User: Here is a nanobody and its target, an RsuA/RluA-like pseudouridine synthase domain from Prymnesiophyceae.

Target: RALHVDGALLVVDKGAGLLTVPGIGEAKADCLLSRLADAGHPEVGHAAHRLDRDTSGVLALGRTPAAHRSLCVQFQERRASKRYEALVLGWPAEDAGEVDLPIGKVRRPGGAARMRVAAGAAGAEQARPSVSTWRVLERTSLPDSGVGVARVELVPVTGRAHQLRLHMEAIGHPVLGDELHGSDEAAAAAPRLCLHASALTLDHPDGRSGRVTFRSAAPF

Starting nanobody: QVQLQESGGGLVQAGGSLRLSCAASRSLSIFNVMNWYRQPPGMQRELVATIFSNGRIFYADSVKGRFTISRDRARNTVYLQMNSLKPEDTGVYYCNAFRFGDDEDYLEEYWGQGTQVTVSS

The predicted pose of the binder on its target:
């Protein structure tokens, strides 16, 4: 679903459950890139950043090679500003905070790799500094159980895979519906991962339209 | 570690041809996009040609019809065939690529060291 189209820039609202790019070894990949090609945007050659499969929200794409490079460099240099909205289990005691915990990859028995917070660097290969900030927007409760739920704004300062999900779990407030990194209780509390990329601010890749912001309301 | 190494540059008369090679230290399949740039003397680096992982190709207007980008996945190499060369094609030619970093949501940019192309009149 397109939020914005011009000569250099395509901005879309990615749905949950859709990969941004094809998976490794993918023989038939339903992903955002392939759907864009089918929907009349074959000029989009590749993504400049990605969201998790189950994360929804704003995603920017370059329509020319120059625009694509501009976007890639902006994300690499942290000149693009991303904001997310999530529902998390429980009420954080503070209204806002920072999570500064390294994240690495762990290969499990049976061959599958998984991202994990590397507490003290033990057990996680290639752990790297990872920082997220969070701020409580609203505290509510689940209607049936009365268990606390908080709506939070999340800002990933770094861009590690699954970073926001891992960081919120690490501070005891897993994202609702997270079947991979959350508790059984959090996973069962919602029918989807309640994580949404709600705003993206970047320098327009045309080099003359200045700094622009694109928004999408969380669907949960 | 990803490394890109250009070769094939040199001195050539106007109207001649050269083929540049960019050898990657990793499979070409890891790259989202590979580009050729050039930097003419005293000027900024400019895009020459692009090949995306899905095979889509773009050329700068100044080289369209004269240059051809291609790849050999078996040799992990991207080529730039340059025909009908002109003195204004003189410059340092750079191989450039992007890939998603290991376990990152953003792409990483890689540059080769460059290879000099000089077209004499």
């Amino acid at each position: 679903r397109a939020l914005h189209v011009d000569g250099a820039l395509l901005v879309v609202d990615k749905g949950a459950g859709l990969l941004t790019v094809p998976g490794i070894g993918e023989a038939k990949a339903d992903c955002l890139l392939s759907r864009l090609a089918d929907a009349g945007h074959p000029e989009v050659g590749h993504a400049a950043h990605r969201l998790d499969r189950d994360t929804s929200g704003v995603l920017a794409l370059g329509r020319t090679p120059a625009a694509h490079r501009s976007l890639c460099v902006q994300f690499q240099e942290r000149r693009a500003s991303k904001r997310y909205e999530a529902l998390v289990l429980g009420w954080p005691a503070e209204d806002a905070g920072e999570v500064d915990l390294p994240i690495g990859k762990v290969r499990r028995p049976g061959g599958a790799a998984r991202m994990r917070v590397a507490a003290g660097a033990a057990g996680a290969e290639q752990a790297r500094p990872s920082v997220s900030t969070w701020r409580v927007l609203e505290r509510t409760s689940l209607p049936d159980s009365g268990v606390g739920v908080a709506r939070v704004e999340l800002v990933p300062v770094t861009g590690r895979a699954h970073q926001l999900r891992l960081h919120m779990e690490a501070i005891g407030h897993p994202v609702l519906g997270d079947e991979l990194h959350g508790s059984d209780e959090a996973a069962a509390a919602a029918p989807r991962l309640c994580l949404h990329a709600s705003a993206l601010t970047l320098d327009h890749p045309d080099g003359r339209s200045g700094r622009v912001t694109f928004r999408s309301a969380a669907p949960f | 570690q990803v490394q890109l190494q250009e070769s094939g540059g040199g001195l050539v008369q106007a109207g001649g041809s050269l083929r540049l090679s960019c050898a990657a230290s990793r499979s070409l399949s890891i790259f989202n996009v590979m580009n050729w740039y050039r930097q003419p003397p005293g000027m900024q680096r400019e895009l020459v040609a692009t090949i995306f992982s899905n095979g889509r190709i773009f050329y700068a207007d100044s080289v369209k019809g004269r240059f051809t980008i291609s790849r050999d996945r078996a040799r992990n190499t991207v080529y730039l065939q340059m025909n009908s060369l002109k003195p204004e094609d003189t410059g340092v030619y750079y191989c450039n690529a992007f890939r998603f970093g290991d376990d990152e949501d953003y792409l990483e940019e890689y540059w080769g060291q460059g290879t000099q192309v000089t077209v004499s009149s």

How does it sit?

Reply: CDR2 rests on the target's H46, P65 and H68. CDR3 stretches from the target's helix bearing R69 and C72 to its loops around R50 and R160, forming several salt bridges. Numbering is sequential along each chain, not an antibody scheme. All structures and binding outcomes here are computed predictions, not measurements.

User: What about the binder replacements L to V at position 107 and E to L at 109?

Reply: L107 touches the target's A48 and C72, and E109 pairs with its R69. The variant is predicted to bind worse. V107 keeps both neighbors, but the salt bridge disappears and the binder shifts. Either replacement could be responsible.

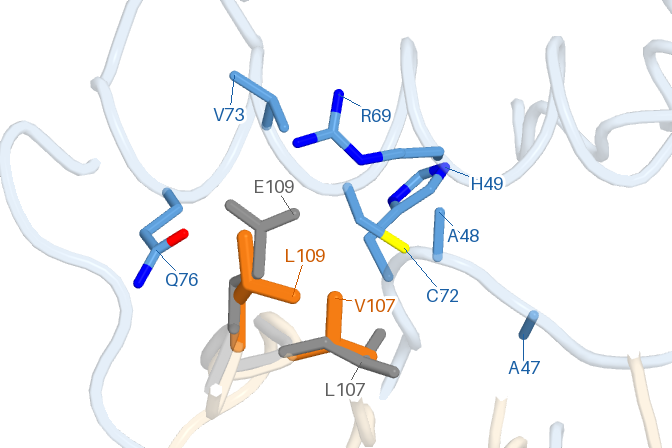
Positions 107 (L to V) and 109 (E to L) near target A48, R69 and C72, with old side chains gray, new ones orange and target residues blue. Dashes in these pictures mark polar contacts in a single prediction; the text follows the consensus of the predictions, so the two can differ.

User: And V to I at 33 with F to Y at 100?

Reply: V33 meets the target's H68, and F100 its V21, H49 and R50. Predicted affinity falls sharply. No reliable placement emerges, so contacts cannot explain why.

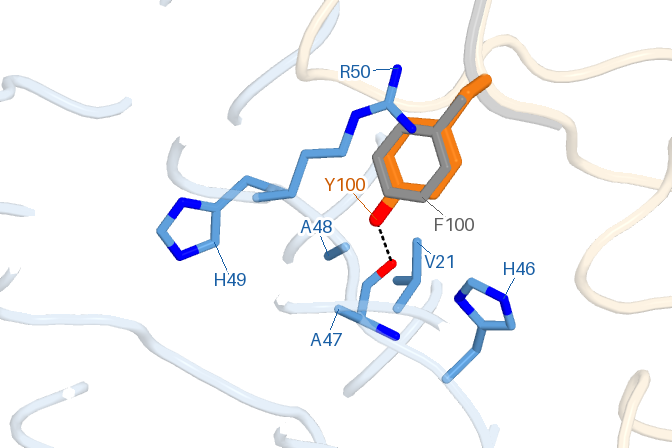
F to Y at 100, near target V21, H49 and R50.

User: N to V at 32 with D to V at 105?

Reply: N32 hydrogen-bonds to the target's H46. D105 makes backbone bonds to target R50 and G159 and a salt bridge with R50, while lying near the target's acidic D52. The calculation favors this variant, which becomes the parent sequence. V32 still touches H46, and V105 retains the backbone bond to R50. Relieving repulsion from D52 may outweigh the lost bridge, though neither replacement is isolated.

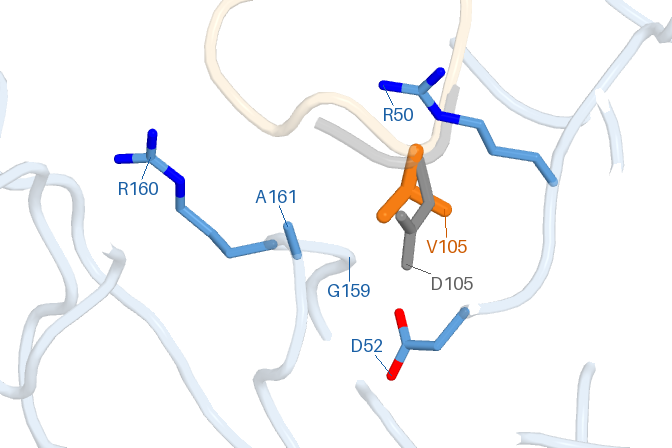
D to V at 105, near target R50, D52 and G159.

User: E to V at 109 alone?

Reply: E109 is the partner of the target's R69. Replacing it brings a large predicted loss. Valine only grazes target Q76 and cannot pair with arginine, suggesting that the salt bridge matters.

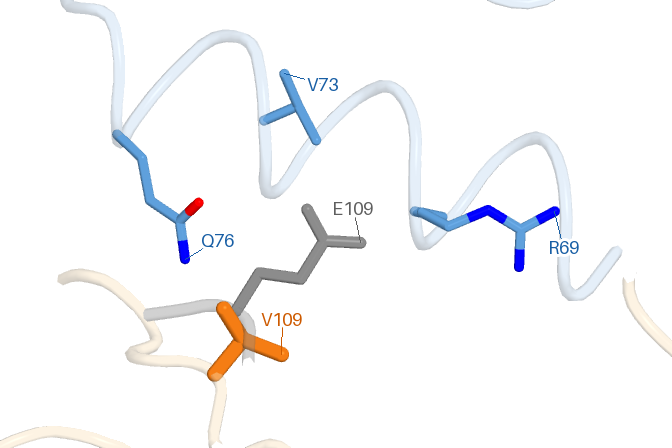
E to V at 109, near target R69 and Q76.

User: F to L at 98 with L to F at 107?

Reply: F98 lies against the target's R69 and C72, and L107 against its A48 and C72. This pair is predicted to diminish binding. F107 keeps the same neighbors, but L98 loses its hold on the helix, perhaps because leucine lacks a broad ring. V105's backbone bond to target R50 also disappears.

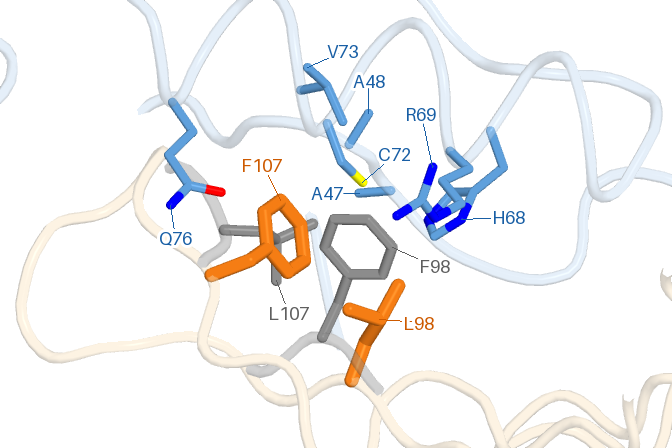
F to L at 98 and L to F at 107, near target A48, R69 and C72.

User: T to E at 50 with N to S at 96?

Reply: The binder's T50 touches target P65, while N96 only brushes target R69. The calculation strongly disfavors the variant and finds no dependable binding arrangement. A charge against the nonpolar proline could be costly, but that is a guess.

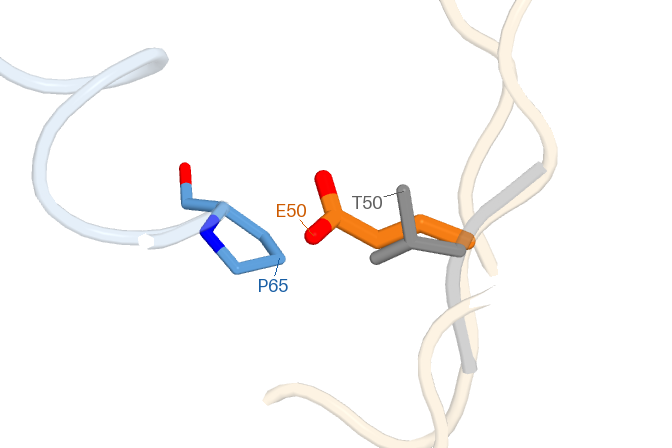
T to E at 50, overlaid on the earlier design's pose beside target P65.

User: F to W at 100?

Reply: In the parent sequence, F100 contacts the target's V21, H46 and R50. Tryptophan is predicted to boost binding and is carried forward. It keeps those neighbors and adds target H49, so its larger ring system probably covers this patch more fully.

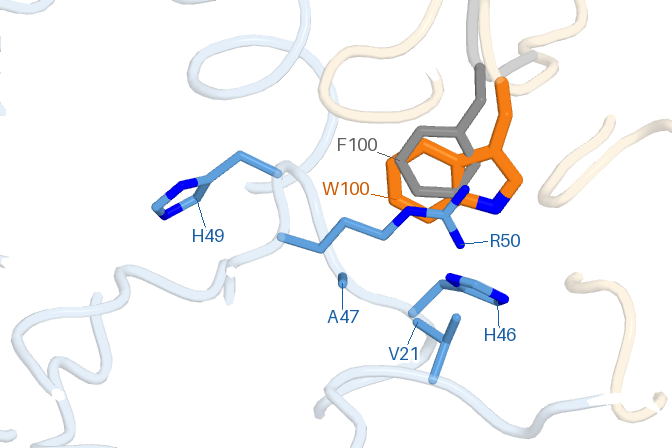
F to W at 100, near target V21, H46, H49 and R50.

User: F to V at 98 with L to M at 107?

Reply: F98 covers the target's R69, C72 and V73, and L107 meets its A48 and C72. Predicted affinity falls steeply. M107 preserves its contacts, whereas V98 scarcely reaches C72. The missing ring is again a suspect, though salt bridges elsewhere in CDR3 also rearrange.

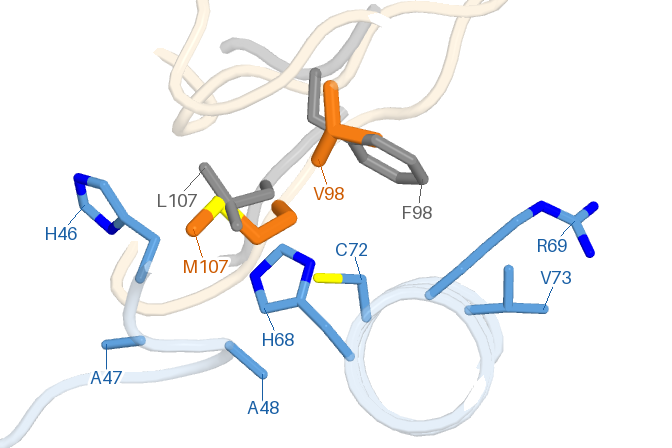
F to V at 98 and L to M at 107, near target A48, R69, C72 and V73.

User: F to Y at 58 with W to P at 100?

Reply: F58 rests on the target's P65, and W100 spans its V21, H46, H49 and R50. The result is a predicted loss. Y58 stays on P65, but P100 makes no lasting contact. Uncovering that patch is the likelier cause, although the replacements come together.

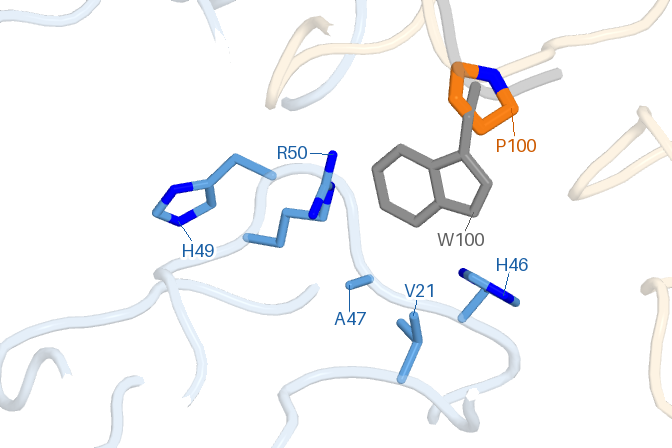
W to P at 100, near target V21, H46, H49 and R50.

User: V to T at 105?

Reply: V105 bonds through its backbone to the target's R50 and touches its A161. Predicted affinity is essentially unchanged, so valine stays. Threonine keeps the R50 bond and hydrogen-bonds to the backbone of target G159. Either small, uncharged side chain seems to fit.

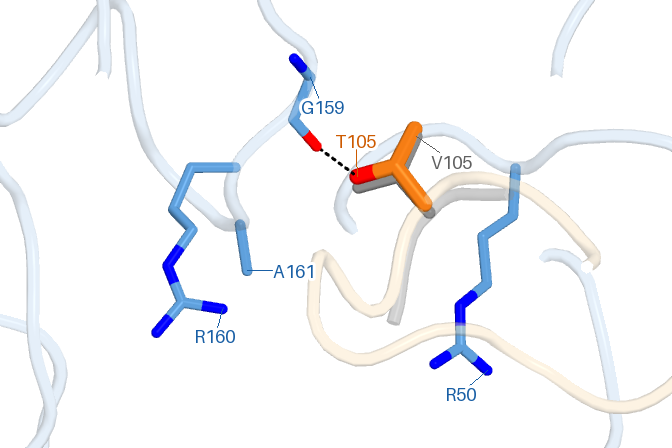
V to T at 105, near target R50, G159 and A161.

User: F to N at 98 alone?

Reply: F98 leans on the target's R69, C72 and V73. Asparagine is disfavored by the calculation. Smaller and polar, it makes only glancing contact with C72. This single replacement supports the inference that the helix prefers a broad hydrophobic face.

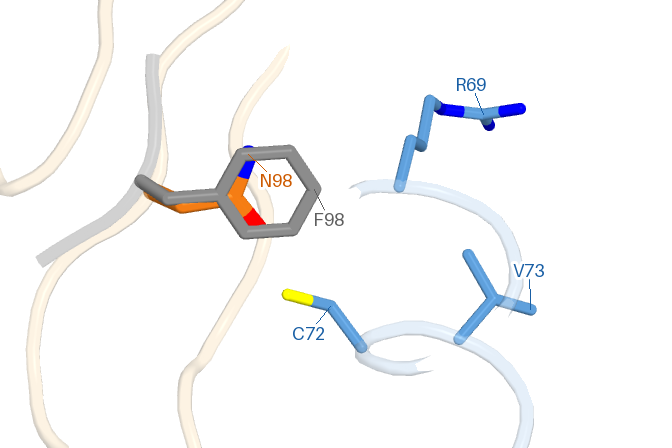
F to N at 98, near target R69, C72 and V73.

User: F to S at 52 with E to D at 108?

Reply: The binder's F52 nestles among target G45, H46, P65 and H68, while E108 just skims target Q76. The variant is predicted to bind far worse. D108 remains peripheral, and S52 hardly reaches even G45. Losing the ring probably does most of the damage, though it is not tested alone.

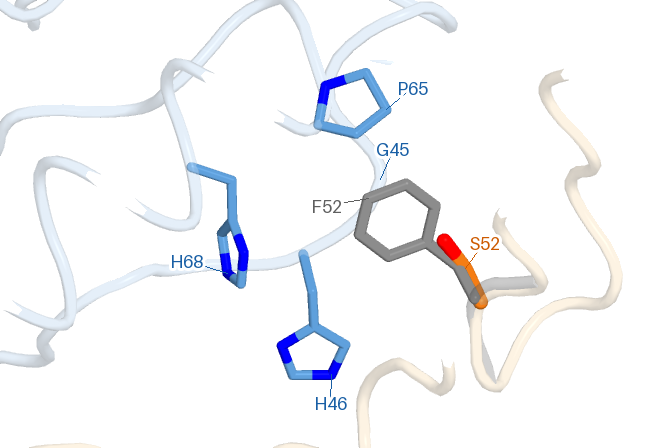
F to S at 52, near target G45, H46, P65 and H68.

User: W to Y at 100?

Reply: W100 contacts the target's V21, H46, H49 and R50. With tyrosine, predicted affinity falls. It keeps H46 and R50 but loses V21 and H49, suggesting that ring size matters beyond simply being aromatic.

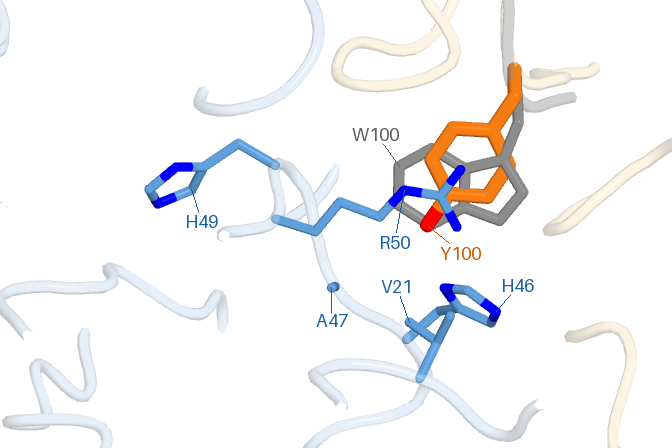
W to Y at 100, near target V21, H46, H49 and R50.

User: E to R at 108?

Reply: E108 has only a faint contact with the target's Q76. Arginine gives a predicted gain and joins the parent sequence. Its own contacts do not explain this, since it sits near the target's like-charged R128. Elsewhere, D103 replaces E104 as the partner of target K105 and meets target M115, so the benefit may be indirect.

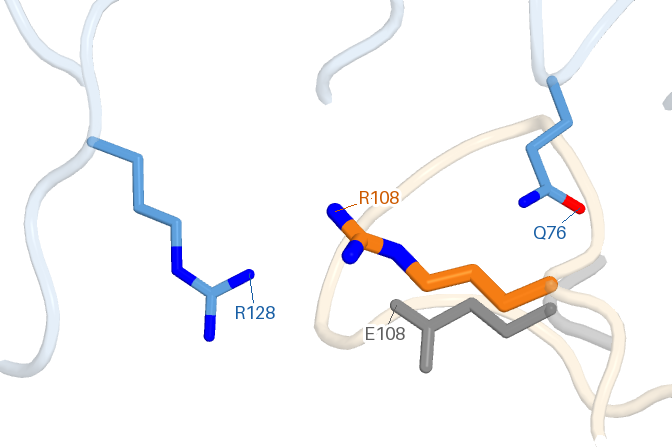
E to R at 108, near target Q76 and R128.

User: Which design is best overall?

Reply: The one carrying V32, W100, V105 and R108. It is predicted to bind far better than the start, with a confidently modelled interface.

Final nanobody: QVQLQESGGGLVQAGGSLRLSCAASRSLSIFVVMNWYRQPPGMQRELVATIFSNGRIFYADSVKGRFTISRDRARNTVYLQMNSLKPEDTGVYYCNAFRWGDDEVYLREYWGQGTQVTVSS

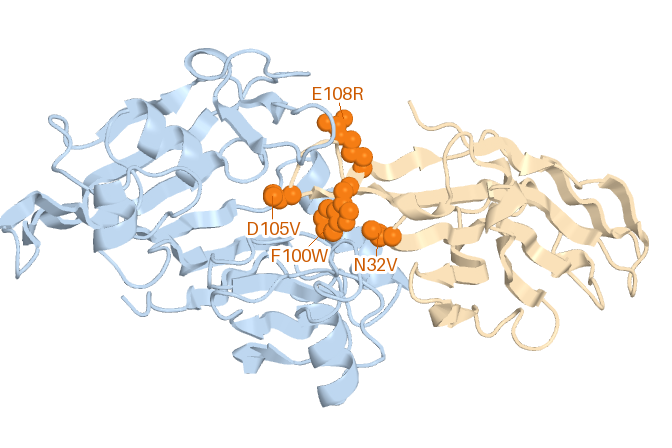
The final complex, with the target pale blue, the binder pale orange and side chains differing from the start as orange spheres.

User: What does this target want from a binder?

Reply: The predictions favor broad aromatic side chains at three positions: F52 against the target's P65 and H68, F98 on its R69, C72 and V73, and W100 over its H46, H49 and R50. They also favor glutamate at 109, opposite target R69, and a small, uncharged residue at 105, near target D52. Arginine at 108 is favored for unclear reasons.

The binder's acidic D102, D103 and E104 pair with target K105, R128 and R160, and L107 touches target A48 and C72, though none is varied alone. The predictions argue against shrinking the aromatic anchors or making 109 hydrophobic and, more tentatively, against an acid at binder position 50 or 105.